A tyrosine sits on a helix near the C-terminus of SpaK, its aromatic ring set among polar and charged neighbours. SpaK, a surface presentation of antigens protein from Salmonella typhimurium, is the target, and the binder is a 124-residue nanobody. Every structure and change in binding described here is a computational prediction rather than an observation.

Target sequence: MQHLDIAELVRSALEVSGCDPSLIGGIDSHSTIVLDLFALPSICISVKDDDVWIWAQLGADSMVVLQQRAYEILMTIMEGCHFARGGQLLLGEQNGELTLKALVHPDFLSDGEKFSTALNGFYNYLEVFSRSLMR

Starting nanobody: EVQLVESGGGLVQPGGSLRLSCAASGFTFSLYFMGWFRQAPGQEREFVALIALGGGGTDYSDSAKGRFTISRDNAKNTVYLQMNSLKPEDTGVYFCAATRNILVSRSSSSFAYWGQGTQVTVSS

Modelled complex:
Amino acid sequence: MQHLDIAELVRSALEVSGCDPSLIGGIDSHSTIVLDLFALPSICISVKDDDVWIWAQLGADSMVVLQQRAYEILMTIMEGCHFARGGQLLLGEQNGELTLKALVHPDFLSDGEKFSTALNGFYNYLEVFSRSLMR
Amino acid sequence: EVQLVESGGGLVQPGGSLRLSCAASGFTFSLYFMGWFRQAPGQEREFVALIALGGGGTDYSDSAKGRFTISRDNAKNTVYLQMNSLKPEDTGVYFCAATRNILVSRSSSSFAYWGQGTQVTVSS
């Protein structure tokens, strides 16, 4: 039985993207991997039963923003998401906050280049959602 | 082949303005962070500004804040640096840079691709 080494996959994806090698050494497979971003909510990466999730919590006020910006949020979700299983991002709620999630399609778990594409794609959606919520 | 071609540099008096452009080709522009760095002779490249792939997130060095504005036009594959209130300290070669690294930072090592630079000279 071959186990997915998510820490190595994330490390490889960051290396392919040109990440400073000094930033790579703290990544560990034993818990949720947290990528602290410049000026956006952190991207989290979790493995459950061999499924890989990329996700982010959108902030304490995000449910209020949902009431005000539902159309724009739905239109973004409806764009689809090619690196996610089912072709679509998931939007959920946890502890009163919106959570943006992608169940990563296996094709994007095959190497660092593919996973880096998924990370960049998720970053782009996270940026769109965060701008919508900043109102 | 990845290419970044800067333009818009020149000689300007203190207090003046310049707008730099960087035309990009050879990659999917909308998937890349874009940045500007500058270098005076004998100095290391210094971070000036960066802009996220969607255009919403920006960061500026302390010396650029309030005077410089980075922007991008993904339809034209071009990033811009509007420089106002120029000072002699702004003199240098300005480089356009690109990366798809989502952990991009102010460090030049976080950028994968570089232009050849355009000279900006601010003198009376």

Residues are numbered sequentially along each chain, not by an antibody scheme.

The first candidate swaps F to W at position 33 in CDR1, and N to H at position 101 and S to Q at position 110 in CDR3. The starting design has no reliable placement on SpaK, so none of its residues has assignable contacts. Compared with that design, the running best for now, the candidate is predicted to bind worse. All three side chains grow, but its placement is also uncertain, leaving the loss unexplained.

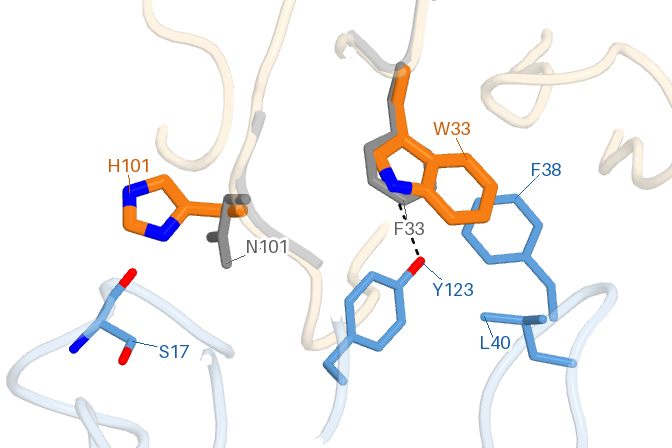
The swaps F to W at position 33 and N to H at position 101 are overlaid near target S17, F38 and Y123, with old side chains gray, new ones orange and target residues blue. The close-ups each come from a single predicted structure, whose polar contacts are dashed; the text counts only contacts that most of the models share.

The next candidate swaps G to Y at position 55 and G to D at position 56 in CDR2, with V to M at position 104 in CDR3. Calculations indicate that these swaps disfavor complex formation. No dependable interface emerges, though replacing two glycines may restrict the shapes CDR2 can adopt.

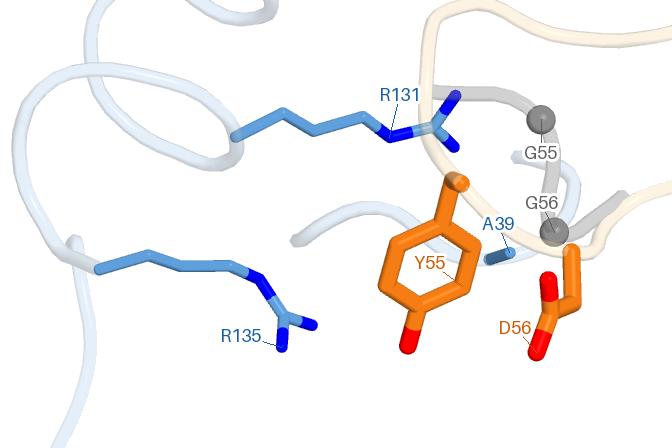
An overlay shows G to Y at position 55 and G to D at position 56 with target A39, R131 and R135.

Again from the start come G to I at position 56, I to P at position 102 and V to Q at position 104. Introducing them decreases predicted affinity. Proline constrains the CDR3 backbone and removes a hydrogen-bond donor, but without a settled complex the cause stays open.

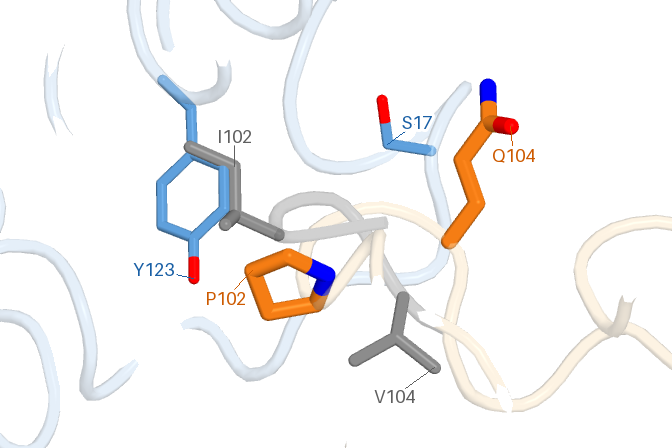
The swaps I to P at position 102 and V to Q at position 104 are overlaid beside target S17 and Y123.

Another candidate changes consecutive CDR3 residues: R to N at position 100, N to S at position 101 and I to F at position 102. In their presence, modelled binding appears diminished. The loop gives up a positive charge and gains a ring, with no trustworthy contacts to show whether either matters.

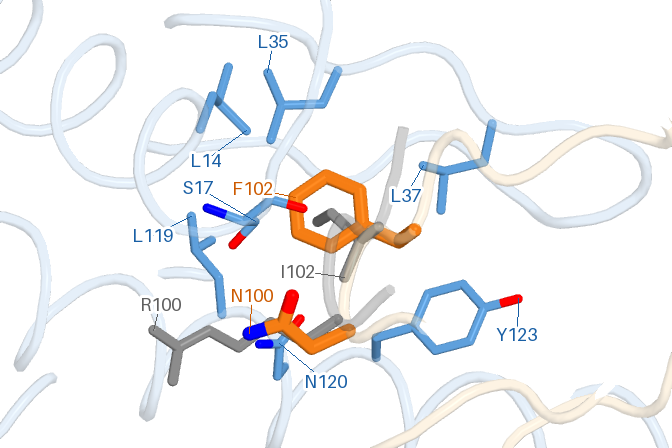
The swaps R to N at position 100 and I to F at position 102 appear with target S17, L119, N120 and Y123.

With F to I at position 33, N to Q at position 101 and I to Q at position 102, the binder's predicted hold on SpaK loosens. The loss of nonpolar surface could contribute, although this candidate also finds no definite position.

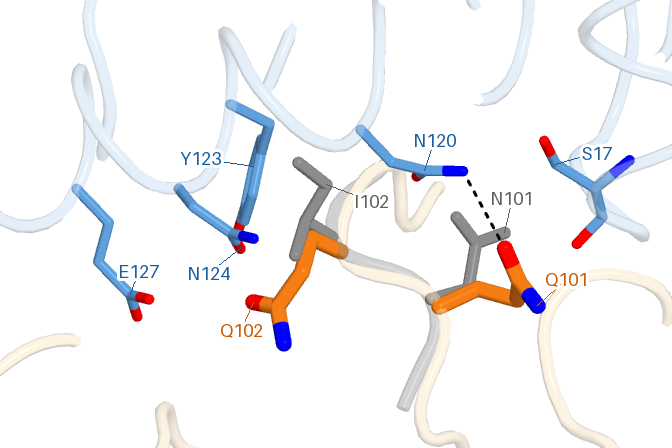
An overlay shows N to Q at position 101 and I to Q at position 102 near target S17, N120 and Y123.

The starting design next receives D to F at position 59 in CDR2, I to F at position 102 and L to V at position 103. Against the running best, its computed binding is judged worse. The added rings leave the placement unresolved, and the starting sequence stays in use.

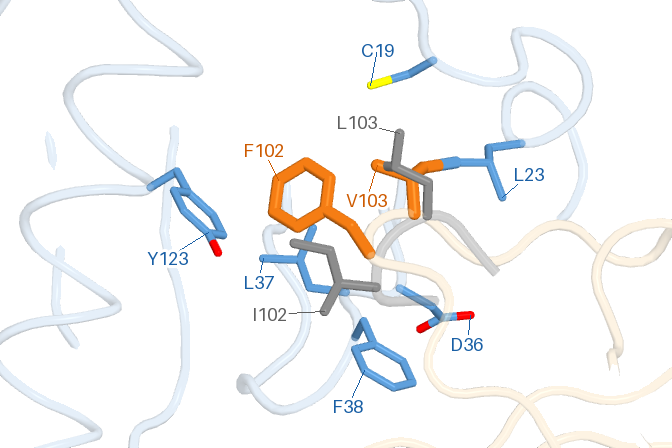
The swaps I to F at position 102 and L to V at position 103 are overlaid among target C19, L23, F38 and Y123.

The following candidate combines G to V at position 56, N to S at position 101 and S to G at position 109 in CDR3. Calculations indicate that this set favors complex formation, and all three swaps carry forward.

The nanobody now has a defined position. Its V56 lies against target R131, its S101 rests on target S17 and C19, and its G109 only grazes target G18 and D20. Valine can cover the nonpolar stem of an arginine, while a small serine may let CDR3 approach closely. No swap can take the credit alone, and S101 has already appeared in a losing combination.

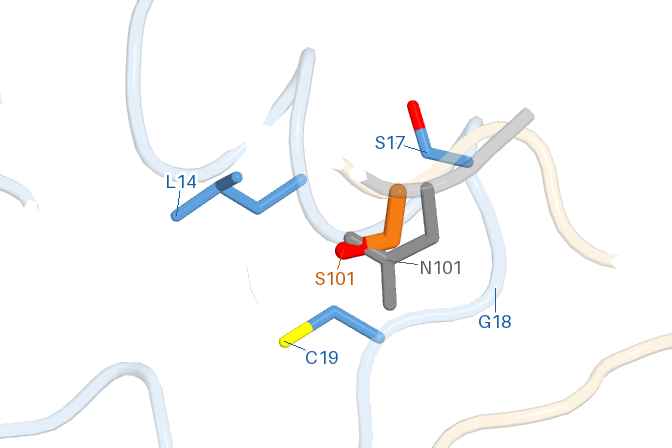
The swap N to S at position 101 is shown with target L14, S17, G18 and C19.

On this new running best, CDR2 takes A to S at position 52, G to Q at position 54 and G to V at position 57. Beforehand, binder A52 touches target Y123, and both glycines hydrogen-bond through their backbones to target E127. Introducing the swaps greatly increases predicted affinity, and all are kept.

Binder S52 stays against Y123 and adds a hydrogen bond to E127. Binder Q54 retains the backbone bond, lies along target N124 and E127, and hydrogen-bonds to N124. Binder V57 trades its bond for contact with the target loop of F38, A39 and L40, while binder F33, L50 and V104 lose touch with F38. The backbones of binder G55 and V56 now also bond to E127. The likely gain is a cradle of donors around that carboxylate, with nonpolar packing beside it.

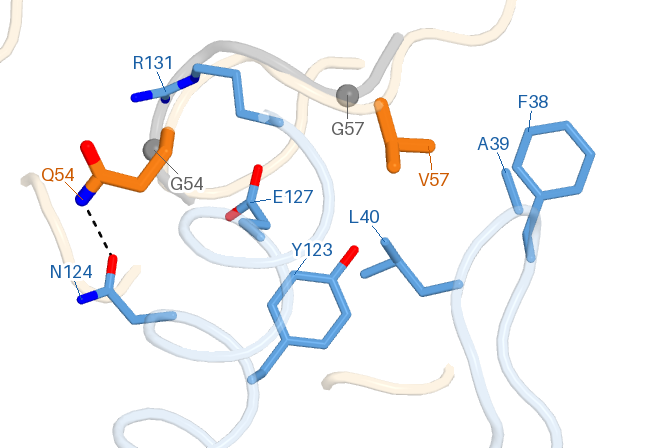
The swaps G to Q at position 54 and G to V at position 57 appear with target F38, L40, N124 and E127.

Next come S to K at position 52, V to Y at position 56 and S to Y at position 101. In the running best, S52 touches target Y123 and bonds to E127, V56 meets target E127 and R131, and S101 sits on target S17 and C19. In the presence of these swaps, predicted binding appears sharply diminished. The complex loses its definition, plausibly because much larger side chains do not fit where the loops lie close to SpaK.

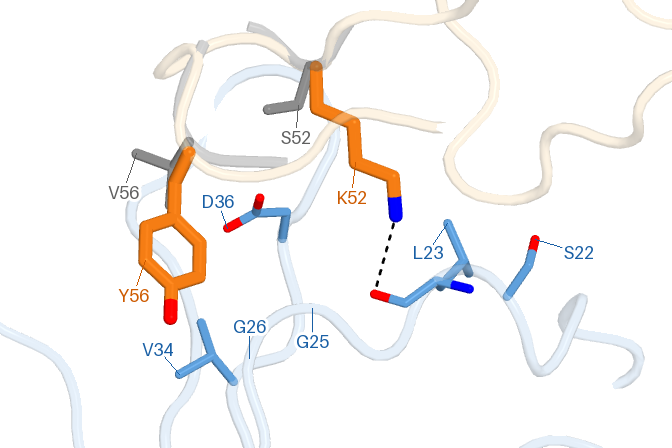
An overlay shows S to K at position 52 and V to Y at position 56 with target S22, L23, V34 and D36.

A further candidate swaps S to N at position 52, Q to L at position 54 and R to H at position 100. Binder S52 and Q54 supply bonds to target E127 and N124. Binder R100 forms a salt bridge with target E113, touches S17 and bonds through its backbone to N120. With these swaps, the modelled hold loosens greatly, and no reliable arrangement remains. Leucine cannot make glutamine's side-chain bonds, and histidine is shorter than arginine and mostly neutral, so lost polar pairing is a reasonable inference.

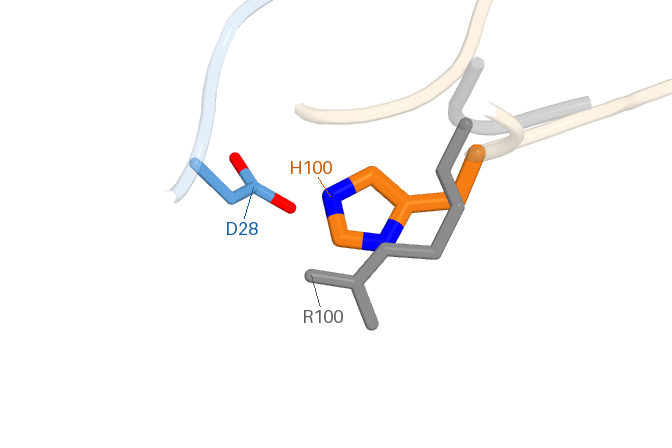
The swap R to H at position 100 is overlaid near target D28.

The same running best then takes G to K at position 55, S to H at position 101 and I to M at position 102. Its G55 backbone bonds to target E127, its S101 contacts target S17 and C19, and its I102 leans on target N120 and Y123. The candidate's predicted binding is judged far worse, and it cannot be placed with confidence. Lysine may disturb the CDR2 turn, histidine may crowd S17, and flexible methionine may fit less snugly than isoleucine.

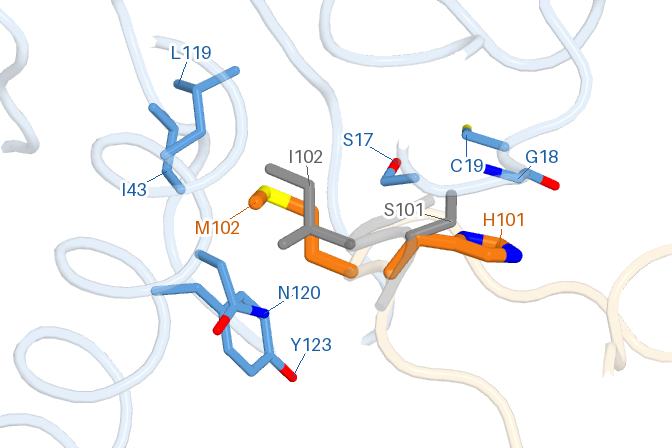
The swaps S to H at position 101 and I to M at position 102 appear with target S17, C19, N120 and Y123.

Another candidate carries L to F at position 53, L to I at position 103 and V to G at position 104. Binder L53 touches target Y123 and makes a backbone bond to E127. Binder L103 meets target L14, C19 and L23, while binder V104 has no lasting partner. Calculations indicate that the swaps favor complex formation, making this the running best.

Binder F53 keeps the backbone bond and spreads across target N120, Y123 and N124. Binder I103 retains L14 and C19 but not L23, and binder G104 remains unengaged. Elsewhere, binder L31 reaches target N124, binder Q54 reaches target V128, and binder S110 bonds to the backbone of target G18. Broader coverage of the helix by the ring may help, as may a resettling of CDR3.

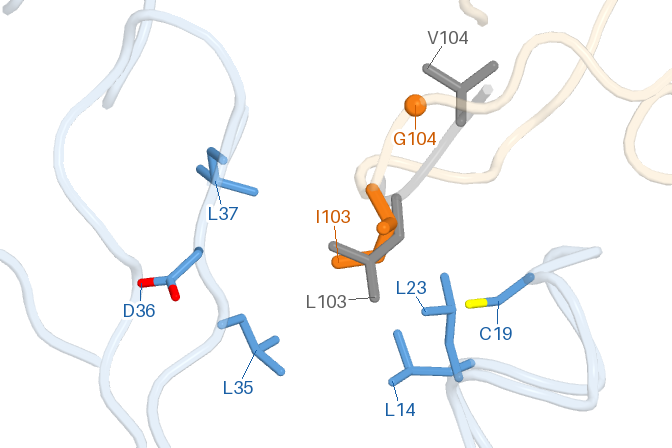
The swaps L to I at position 103 and V to G at position 104 are shown with target L14, C19, L23 and L37.

That design receives F to L at position 53, S to N at position 101 and S to P at position 108. Its F53 covers target N120, Y123 and N124, its S101 now pairs backbone to backbone with target S17, and its S108 makes no consistent contact. Introducing the swaps decreases predicted affinity, so they are dropped.

Binder L53 no longer reaches N120, N101 preserves the backbone pairing, and P108 finds no partner. Binder L31 trades target N124 for a backbone bond to N120, and binder D59 gains target F38. Binder R100 loses its bond to the backbone of target V16, and binder I103 leaves target C19. The result fits a preference for phenylalanine at 53, but a shifted CDR3 could equally explain it.

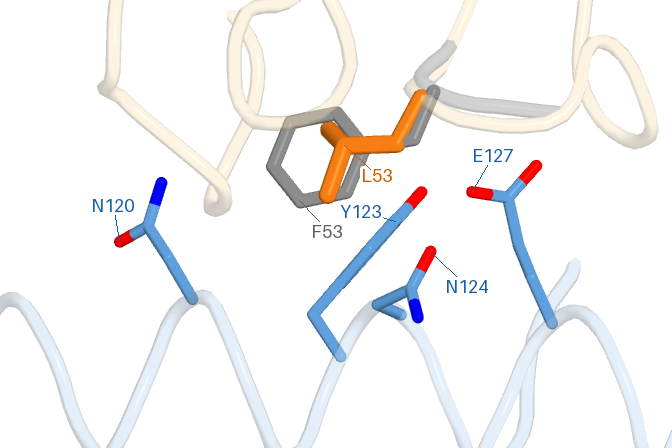
The swap F to L at position 53 appears with target N120, Y123, N124 and E127.

The next candidate swaps S to H at position 52, F to H at position 53 and I to F at position 102. Binder S52 bonds to target E127, while binder F53 and I102 share target N120 and Y123, with I102 also touching target L119. In the presence of these swaps, computed binding appears greatly diminished. No clear interface survives, perhaps because rings at 52 and 102 crowd the helix.

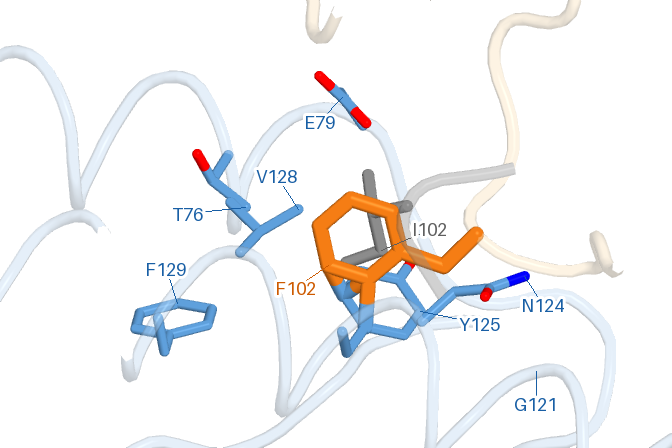
An overlay shows I to F at position 102 with target T76, E79, Y125 and F129.

The best design overall is the one that introduces F53, I103 and G104 while carrying forward S52, Q54, V56, V57, S101 and G109. It is predicted to bind far better than the start, through a confidently modelled interface.

Final sequence: EVQLVESGGGLVQPGGSLRLSCAASGFTFSLYFMGWFRQAPGQEREFVALISFQGVVTDYSDSAKGRFTISRDNAKNTVYLQMNSLKPEDTGVYFCAATRSIIGSRSSGSFAYWGQGTQVTVSS

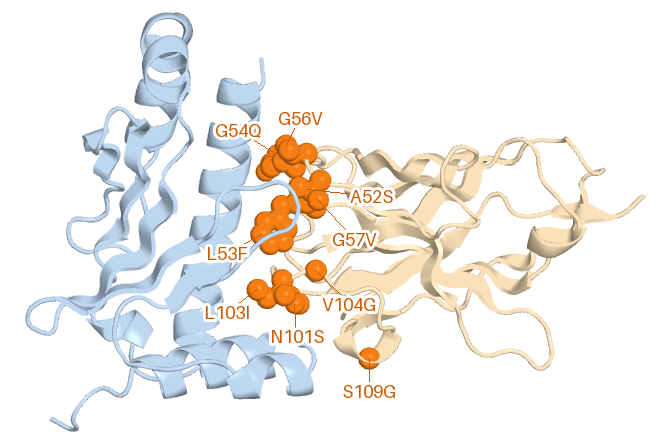
The whole complex shows SpaK in pale blue and the nanobody in pale orange, with side chains that differ from the start as orange spheres.

The predictions favor a CDR2 that surrounds target E127 with backbone donors from positions 53 to 56 and a small hydroxyl side chain at 52. Around it, they favor an aromatic residue at 53 over target Y123, an amide at 54 bonding to target N124 and R131, and valines at 56 against target R131 and at 57 against target F38 and L40. Binder L31 and F33 add nonpolar cover on the helix.

In CDR3, they favor arginine at 100 for target E113, a small residue at 101 beside target S17, branched aliphatic side chains at 102 for target L119 and Y123 and at 103 for target L14 and C19, and a hydroxyl at 110 for target G18. Larger side chains at binder positions 52, 55 and 101, and replacements for R100 or I102, occur only in candidates predicted to bind worse. These are the swaps to avoid, bearing in mind that none is tested alone.